Designing a minibinder against a DjlA domain protein

A valine on one of the target's helices lies among the starting binder's nonpolar side chains, with charged residues close by. The target is the co-chaperone DjlA N-terminal domain-containing protein from Maritimibacter, and the binder is a three-helix design of 70 residues. All structures and outcomes here come from a structural model, so they are plausible predictions that no experiment has checked.

Target sequence: MFDKLMNSLFGSAPEELPPEDARVALTALLVRIARSDGQYDDVEKDQIRDIVADRYDLSPELAQDLMYQAQELESQAPDTVRFTEAIKDAVPYEDRTSVVAAAWRVVLADGDRADEEDALMRLIAKFLGVSDRDSNIARQKAMG

Starting binder sequence: SERRRERMLEVMKEELEELIEELRRRAEEGDEEEIEKKKEDVAKFFEEAKKLSPRQMIIAFVLLALVLLS

In silico complex, binder last:
Amino acid sequence: MFDKLMNSLFGSAPEELPPEDARVALTALLVRIARSDGQYDDVEKDQIRDIVADRYDLSPELAQDLMYQAQELESQAPDTVRFTEAIKDAVPYEDRTSVVAAAWRVVLADGDRADEEDALMRLIAKFLGVSDRDSNIARQKAMG
Amino acid sequence: SERRRERMLEVMKEELEELIEELRRRAEEGDEEEIEKKKEDVAKFFEEAKKLSPRQMIIAFVLLALVLLS
């Protein structure tokens, strides 16, 4: 369905996908995760491309175009300071705090978490400009 | 573990559906098509999220939620 819509709007030839398309955004997230682990090589690129091609029922040409757009989107927002500033401009503090609270509920879904997830949540709160105090309050509420 | 991942996915679904309902409450008339697009994006996200590790799920959730709110 999504592929047919895109072809109808943009023709049958491969074209660049819109940057805010959910497929581009999710693919860019996978690229960022692969890069942050220090393991973004040709193997990781192929794995991401194959996953998105299968997931979105894309031809090889469209999957490669999606990868190019996602990598460009990810590179255009590589700077933590610029990423945080853009988020603060787009999303009010109360909403950023609500996202942190919701993320804590996801982390604590079965009542337990790994130590690495505590560190990740601290990084997320920092990226979102949410105070440690408010993040800890959200965590305590998610616990119980 | 796989059990924890399934529970995380269940909570993620609840949180994203609640976010969509909140955005619907904030929306003015004429924004219904955008809300339906966001619902489709969430549904597609869940098909991909099943393949993610717990760390990746947390990051993906946060980024999607922020994109929906922006």
């Amino acid at each position: 369905m999504f592929d047919k819509l895109m072809n109808s709007l943009f023709g049958s030839a491969p074209e660049e996908l819109p940057p805010e398309d959910a497929r581009v955004a999710l693919t860019a997230l996978l690229v960022r995760i692969a890069r942050s682990d220090g393991q973004y090589d040709d193997v990781e690129k192929d794995q991401i491309r194959d996953i998105v091609a299968d997931r979105y029922d894309l031809s090889p040409e469209l999957a490669q175009d999606l990868m190019y757009q996602a990598q460009e989107l990810e590179s255009q927002a590589p700077d933590t300071v610029r990423f945080t500033e853009a988020i603060k401009d787009a999303v009010p503090y109360e909403d950023r705090t609500s996202v942190v609270a919701a993320a804590w509920r996801v982390v604590l879904a079965d009542g337990d978490r790994a130590d690495e997830e505590d560190a990740l949540m601290r990084l997320i709160a920092k990226f979102l400009g949410v105070s440690d105090r408010d993040s800890n309050i959200a965590r305590q509420k998610a616990m119980g | 573990s796989e059990r924890r991942r399934e529970r995380m996915l269940e909570v993620m679904k609840e949180e994203l559906e609640e976010l969509i309902e909140e955005l619907r409450r904030r929306a003015e008339e004429g924004d219904e098509e955008e809300i339906e697009k966001k619902k489709e994006d969430v549904a597609k996200f869940f098909e991909e999220a099943k393949k993610l590790s717990p760390r990746q799920m947390i990051i993906a959730f946060v980024l999607l939620a922020l994109v929906l709110l922006s």

That valine is target Val106, met by the binder's first and third helices. Each candidate is made from the running best, initially the starting design.

Candidate 1. Q: Binder Ile59, in the third helix, rests against target Ile33 and Leu120. The claim is that Ile59→Tyr makes a better predicted binder. Agree or disagree? A: Disagree; it is about equal and is not kept. The tyrosine retains both partners and reaches target Ile124 and Phe127, while the binder shifts position. The ring seems to be accommodated without any net benefit.

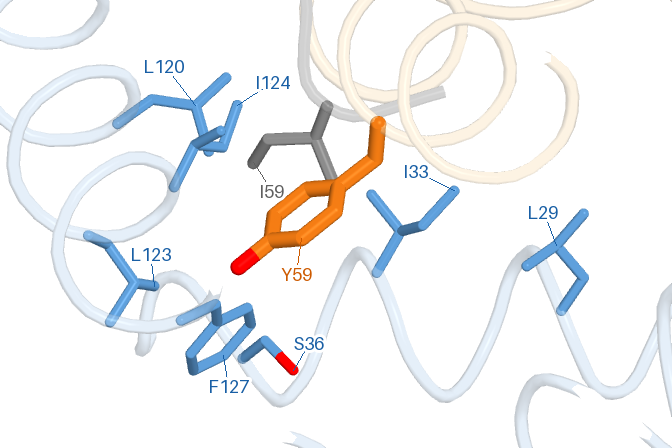
Ile59→Tyr, with the old side chain in gray, the new one in orange, and target residues including Ile33, Leu120, Ile124 and Phe127 in blue. These views use one predicted model apiece and draw its polar contacts as dashes; the text counts only contacts that most of the models share.

Candidate 2. Q: In the first helix, binder Met12 touches target Val106, and binder Arg26 forms a salt bridge with target Asp95. Does predicted binding rise after Met12→His/Arg26→Trp? A: No, it falls sharply, and the pair is dropped. The binder can no longer be placed reliably, so its new contacts are unknown. Histidine is more polar than methionine, and tryptophan cannot form a salt bridge; either could be responsible.

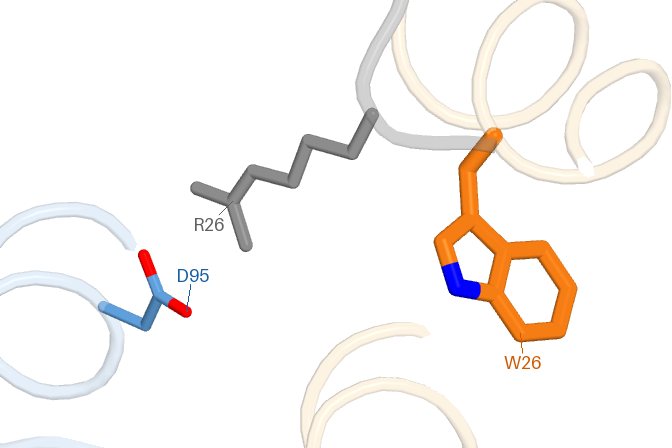
Arg26→Trp near target Asp95, with the variant laid onto the earlier design's pose.

Candidate 3. Q: Binder Glu40, in the second helix, has no lasting contact with the target. Relative to the running best, would Glu40→Ile be expected to raise or lower binding? A: Neither; it likely leaves binding unchanged, and the starting design stays. Isoleucine also finds no stable partner, which probably explains the indifference. Elsewhere, binder Arg7 gains contact with target Ala109, and binder Leu69 loses target Val91.

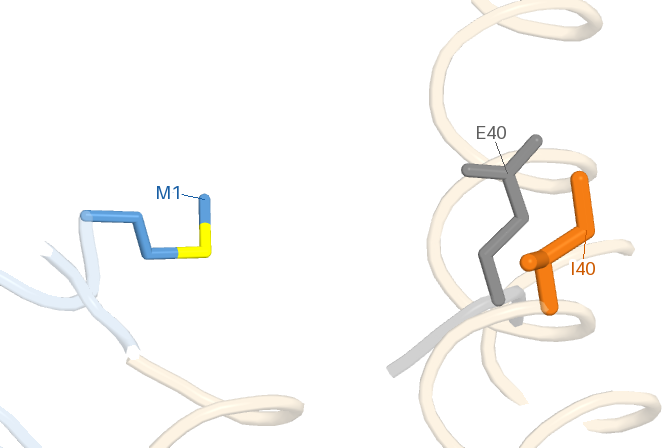
Glu40→Ile, shown with target Met1.

Candidate 4. Q: Binder Phe61, in the third helix, covers target Ala102, Ala103 and Val106. The claim is that Phe61→Ala improves modelled binding. Agree or disagree? A: Disagree; it is predicted to bind worse and is set aside. Alanine holds none of those contacts, and the binder shifts. The small target alanines probably leave a nonpolar space that takes a larger side chain to fill.

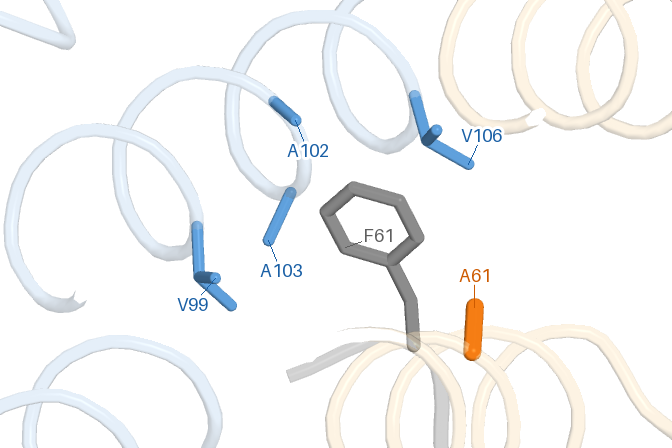
Phe61→Ala beside target Val99, Ala102, Ala103 and Val106.

Candidate 5. Q: Binder Asp41 and Val42, in the second helix, make no consistent contact with the target. Does computed binding rise after Asp41→Met/Val42→Phe? A: Yes, it rises, and this becomes the running best. Met41 lies against target Arg55, while Phe42 remains without a target partner. The binder's own Arg55 gains a salt bridge to target Glu44 and leaves target Leu120. Methionine may suit the hydrocarbon stretch of the target arginine, but phenylalanine could also alter the binder's internal packing, so the credit belongs to the pair.

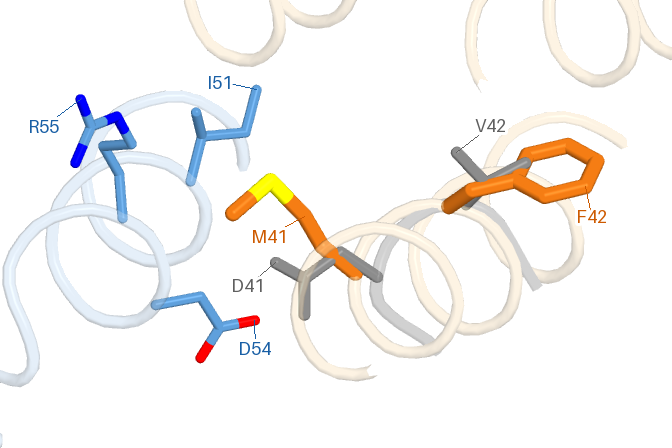
Asp41→Met/Val42→Phe with target Ile51, Asp54 and Arg55, the old binder laid onto the new pose.

Candidate 6. Q: Binder Arg26 pairs with target Asp95, and binder Lys44, in the second helix, with target Asp54. Would Arg26→Gln/Lys44→Ile be expected to raise or lower binding? A: Lower it greatly, most likely, so neither mutation is kept. Gln26 has no regular partner, Ile44 only grazes Asp54, and binder Val67 loses target Ile51 and Arg55. Removing positive charges opposite acidic residues is the likely cause, though the share of each is unknown.

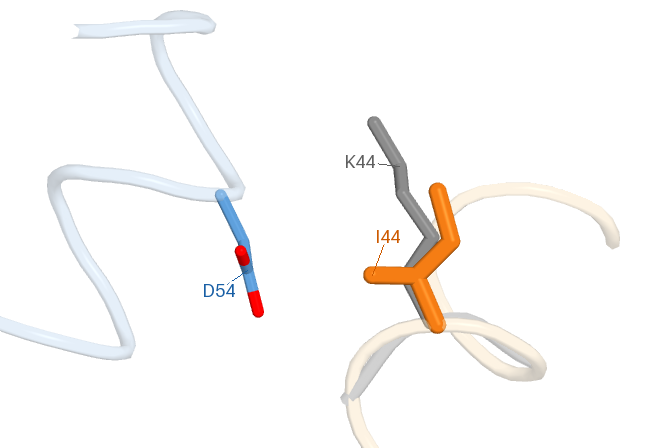
Lys44→Ile near target Asp54, with the old binder laid onto the new pose.

Candidate 7. Q: Binder Glu15, in the first helix, touches target Ala102 and forms a salt bridge with target Arg105, while binder Lys44 pairs with target Asp54. The claim is that Glu15→Gln/Lys44→Arg improves predicted binding. Agree or disagree? A: Disagree; it is about equal, and the running best stands. Gln15 still touches both neighbors without the salt bridge, and Arg44 preserves the bridge to Asp54. The charge at position 15 may be dispensable, unless Arg44 offsets its loss.

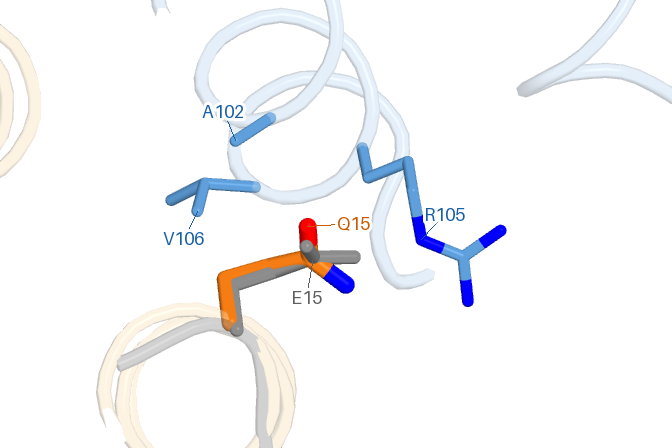
Glu15→Gln beside target Ala102, Arg105 and Val106.

Candidate 8. Q: Ser70, at the binder's C-terminus, only brushes target Leu26, Arg55 and Ala90. Does predicted binding rise after Ser70→Gln? A: No, it falls, and serine stays. Glutamine makes a hydrogen bond to target Tyr56, so the contacts do not explain the decline.

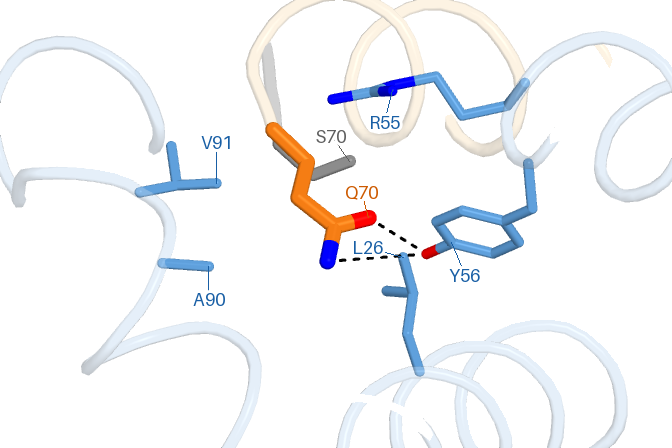
Ser70→Gln among target Leu26, Arg55, Tyr56, Ala90 and Val91.

Candidate 9. Q: Binder Glu48, in the second helix, has no stable partner on the target. Relative to the running best, would Glu48→Arg be expected to raise or lower binding? A: Raise it, most likely, and Arg48 joins Met41 and Phe42 in the running best. It lies against target Asp50 and forms a salt bridge with it. Reversing the charge probably turns a repulsion into an attraction. The gain comes even though binder Lys37 now sits against the similarly charged target Arg55.

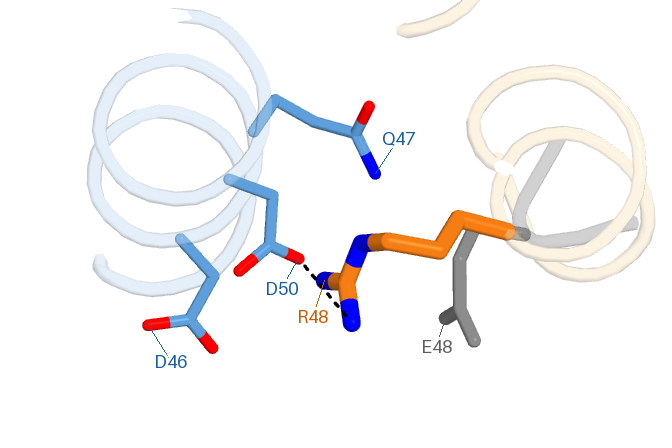
Glu48→Arg with target Asp46, Gln47 and Asp50.

Candidate 10. Q: Binder Ile59 now touches target Ala34 and Leu120, and binder Phe61 touches target Ala102 and Ala103. The claim is that Ile59→Lys/Phe61→Leu makes a better predicted binder. Agree or disagree? A: Disagree; it is about equal and is not adopted. Lys59 keeps the old contacts, adding salt bridges to target Asp37 and Glu44 and hydrogen bonds to the backbone of target Ala34 and Gln39. The cost of stripping water from lysine may cancel those gains. Leu61 covers Ala102, Ala103 and Val106, apparently supplying the bulk that alanine lacks.

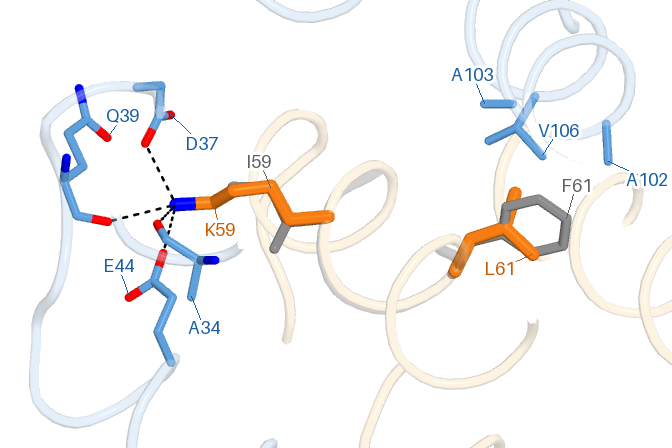
Ile59→Lys/Phe61→Leu with target residues including Asp37, Glu44, Ala102 and Val106.

Candidate 11. Q: Binder Leu52, in the loop before the third helix, leans on target Gln47, and binder Ile59 on target Ala34 and Leu120. Does modelled binding rise after Leu52→Met/Ile59→Lys? A: No, it stays flat, leaving the running best unchanged. Met52 meets the same glutamine, Lys59 repeats its polar network, and binder Ala60 also settles against Gln47. Methionine seems a like-for-like replacement, and the lysine again brings no evident advantage.

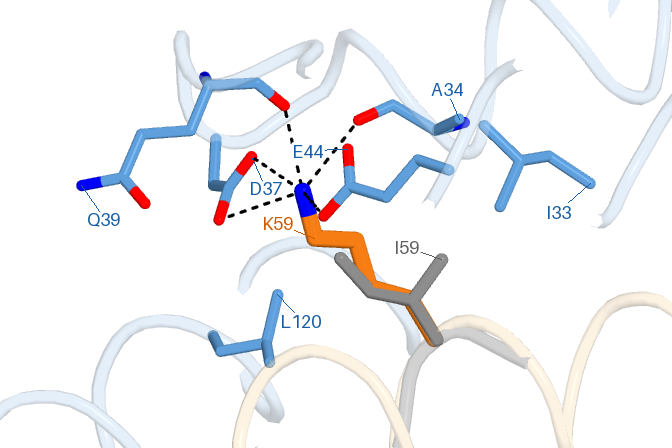
Ile59→Lys among target Ile33, Ala34, Asp37, Gln39, Glu44 and Leu120.

Candidate 12. Q: Binder Phe42 has no persistent target contact, while binder Ile59 meets target Ala34 and Leu120. Would Phe42→Ser/Ile59→Lys be expected to raise or lower binding? A: Neither; binding is likely unchanged, and the pair is not kept. Ser42 also lacks a target partner, and Lys59 again pairs with target Asp37 and Glu44. Losing the ring without penalty hints that Met41 matters more in candidate 5, though the lysine could mask a loss.

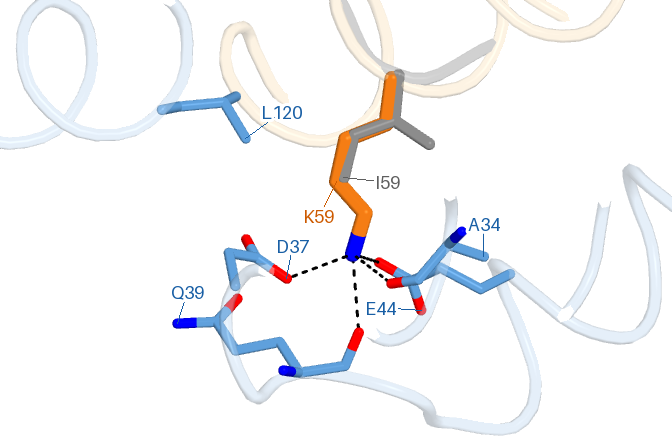
Ile59→Lys beside target Ala34, Asp37, Gln39, Glu44 and Leu120.

Candidate 13. Q: Binder Arg7, in the first helix, touches target Ala109 and Asp110, and binder Leu63, in the third, nestles among target Leu30, Ile33 and Ile48. The claim is that Arg7→Phe/Leu63→Asp improves computed binding. Agree or disagree? A: Disagree; it is predicted to bind far worse and is discarded. Phe7 keeps the arginine's neighbors. Asp63 retains Leu30 and forms a salt bridge with target Arg55, but loses both isoleucines. A charge in this greasy patch is the likelier cause, although neither mutation is tested alone.

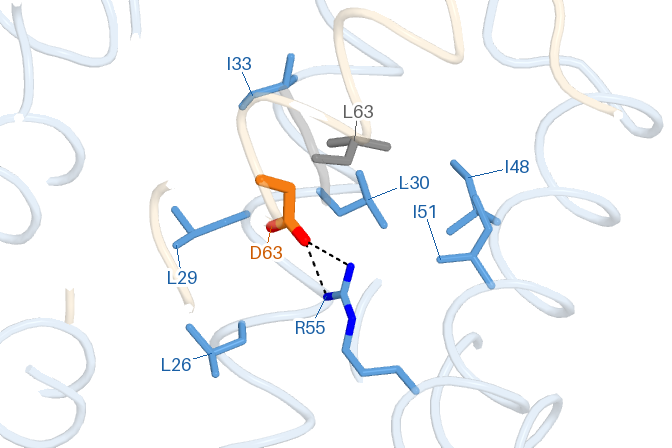
Leu63→Asp with target residues including Leu30, Ile33, Ile48 and Arg55.

Candidate 14. Q: Binder Pro54, at the start of the third helix, makes only glancing contact with target Glu117. Does predicted binding rise after Pro54→Leu? A: No, it falls, and proline stays. Leucine engages Glu117 just as faintly. Elsewhere, binder Phe61 regains target Val106, and binder Lys37 stops resting on target Arg55. These contacts offer no clear explanation; proline may help define where the helix begins.

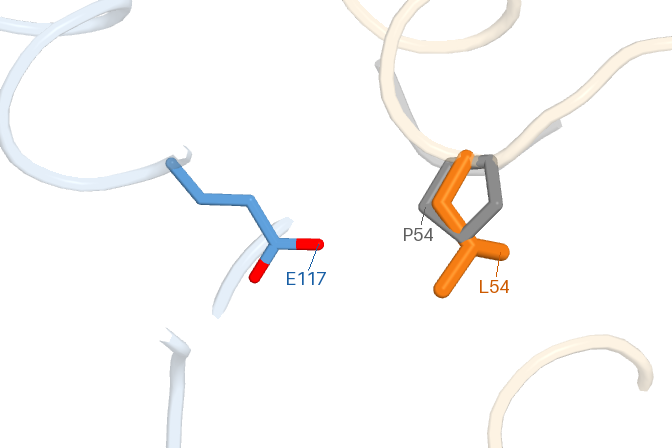
Pro54→Leu near target Glu117.

Candidate 15. Q: With Arg48 now in the binder, its terminal Ser70 lightly touches target Met1, Phe2 and Arg55. Would Ser70→Gln be expected to raise or lower binding here? A: Neither; it likely leaves binding unchanged and is not retained. Glutamine now rests on target Leu26, in place of the Tyr56 hydrogen bond seen in candidate 8. Its effect seems to depend on the surrounding design, but it helps in neither setting.

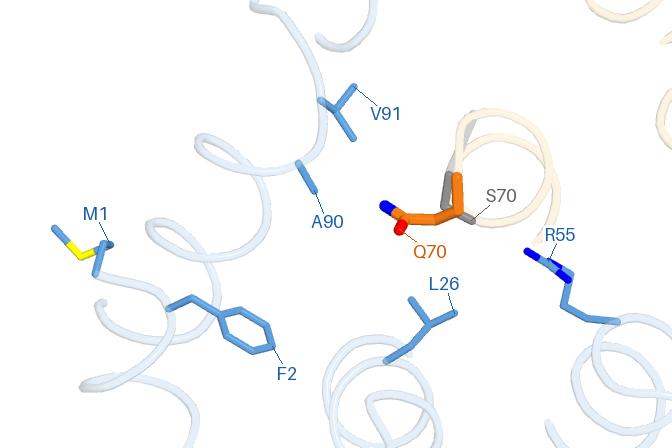
Ser70→Gln with target residues including Met1, Phe2, Leu26 and Arg55.

Candidate 16. Q: Binder Ala60, in the third helix, just reaches target Gln47. The claim is that Ala60→Gly makes a better predicted binder. Agree or disagree? A: Disagree; it is about equal, and alanine stays. Glycine skims target Gln47 and Ile51. Binder Gln56 gains a hydrogen bond from its backbone to Gln47, while binder Leu63 loses target Ile48. The alanine's methyl group probably contributes little to the interface.

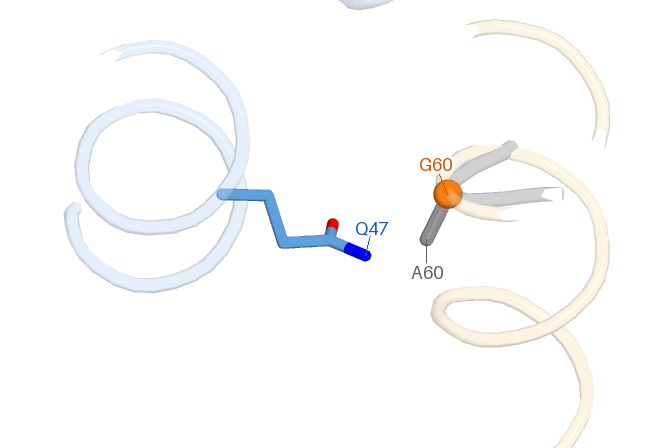
Ala60→Gly beside target Gln47.

The overall best is candidate 9, carrying Asp41→Met/Val42→Phe/Glu48→Arg. It is predicted to bind far better than the starting design, and its interface is modelled with confidence.

Final binder sequence: SERRRERMLEVMKEELEELIEELRRRAEEGDEEEIEKKKEMFAKFFERAKKLSPRQMIIAFVLLALVLLS

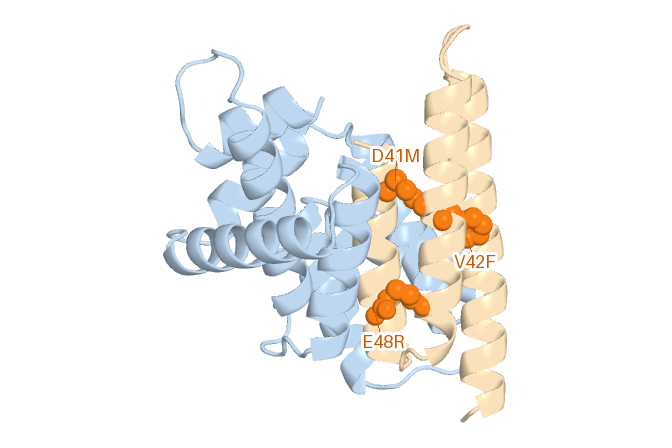
The whole final complex, with the target in pale blue, the binder in pale orange, and side chains that differ from the start as orange spheres.

The predictions favor a nonpolar center supplied by the binder's third helix. Leu63 meets target Leu30, Ile33 and Ile48, supported by binder Ile58, Val62, Leu66 and Val67. Position 61 needs a sizeable hydrophobic side chain over target Ala102 and Ala103, either phenylalanine or, apparently, leucine. Position 59 is more tolerant, accepting tyrosine or lysine without evident gain. In the first helix, binder Met8, Val11 and Met12 cover target Val106.

Around that center, the predictions favor positive side chains facing the target's aspartates: binder Arg48 at Asp50, lysine or arginine at position 44 for Asp54, and Arg26 at Asp95. Of these, only Arg48 is tested alone. The favored design also places binder Met41 against target Asp54 and Arg55.

The predictions argue against shrinking binder Phe61 to alanine or replacing Pro54 with leucine. On the evidence of paired mutations, they also disfavor aspartate at position 63, removing the charges at 26 and 44 together, and Met12→His/Arg26→Trp. An extra hydrogen bond or salt bridge does not by itself ensure better predicted binding.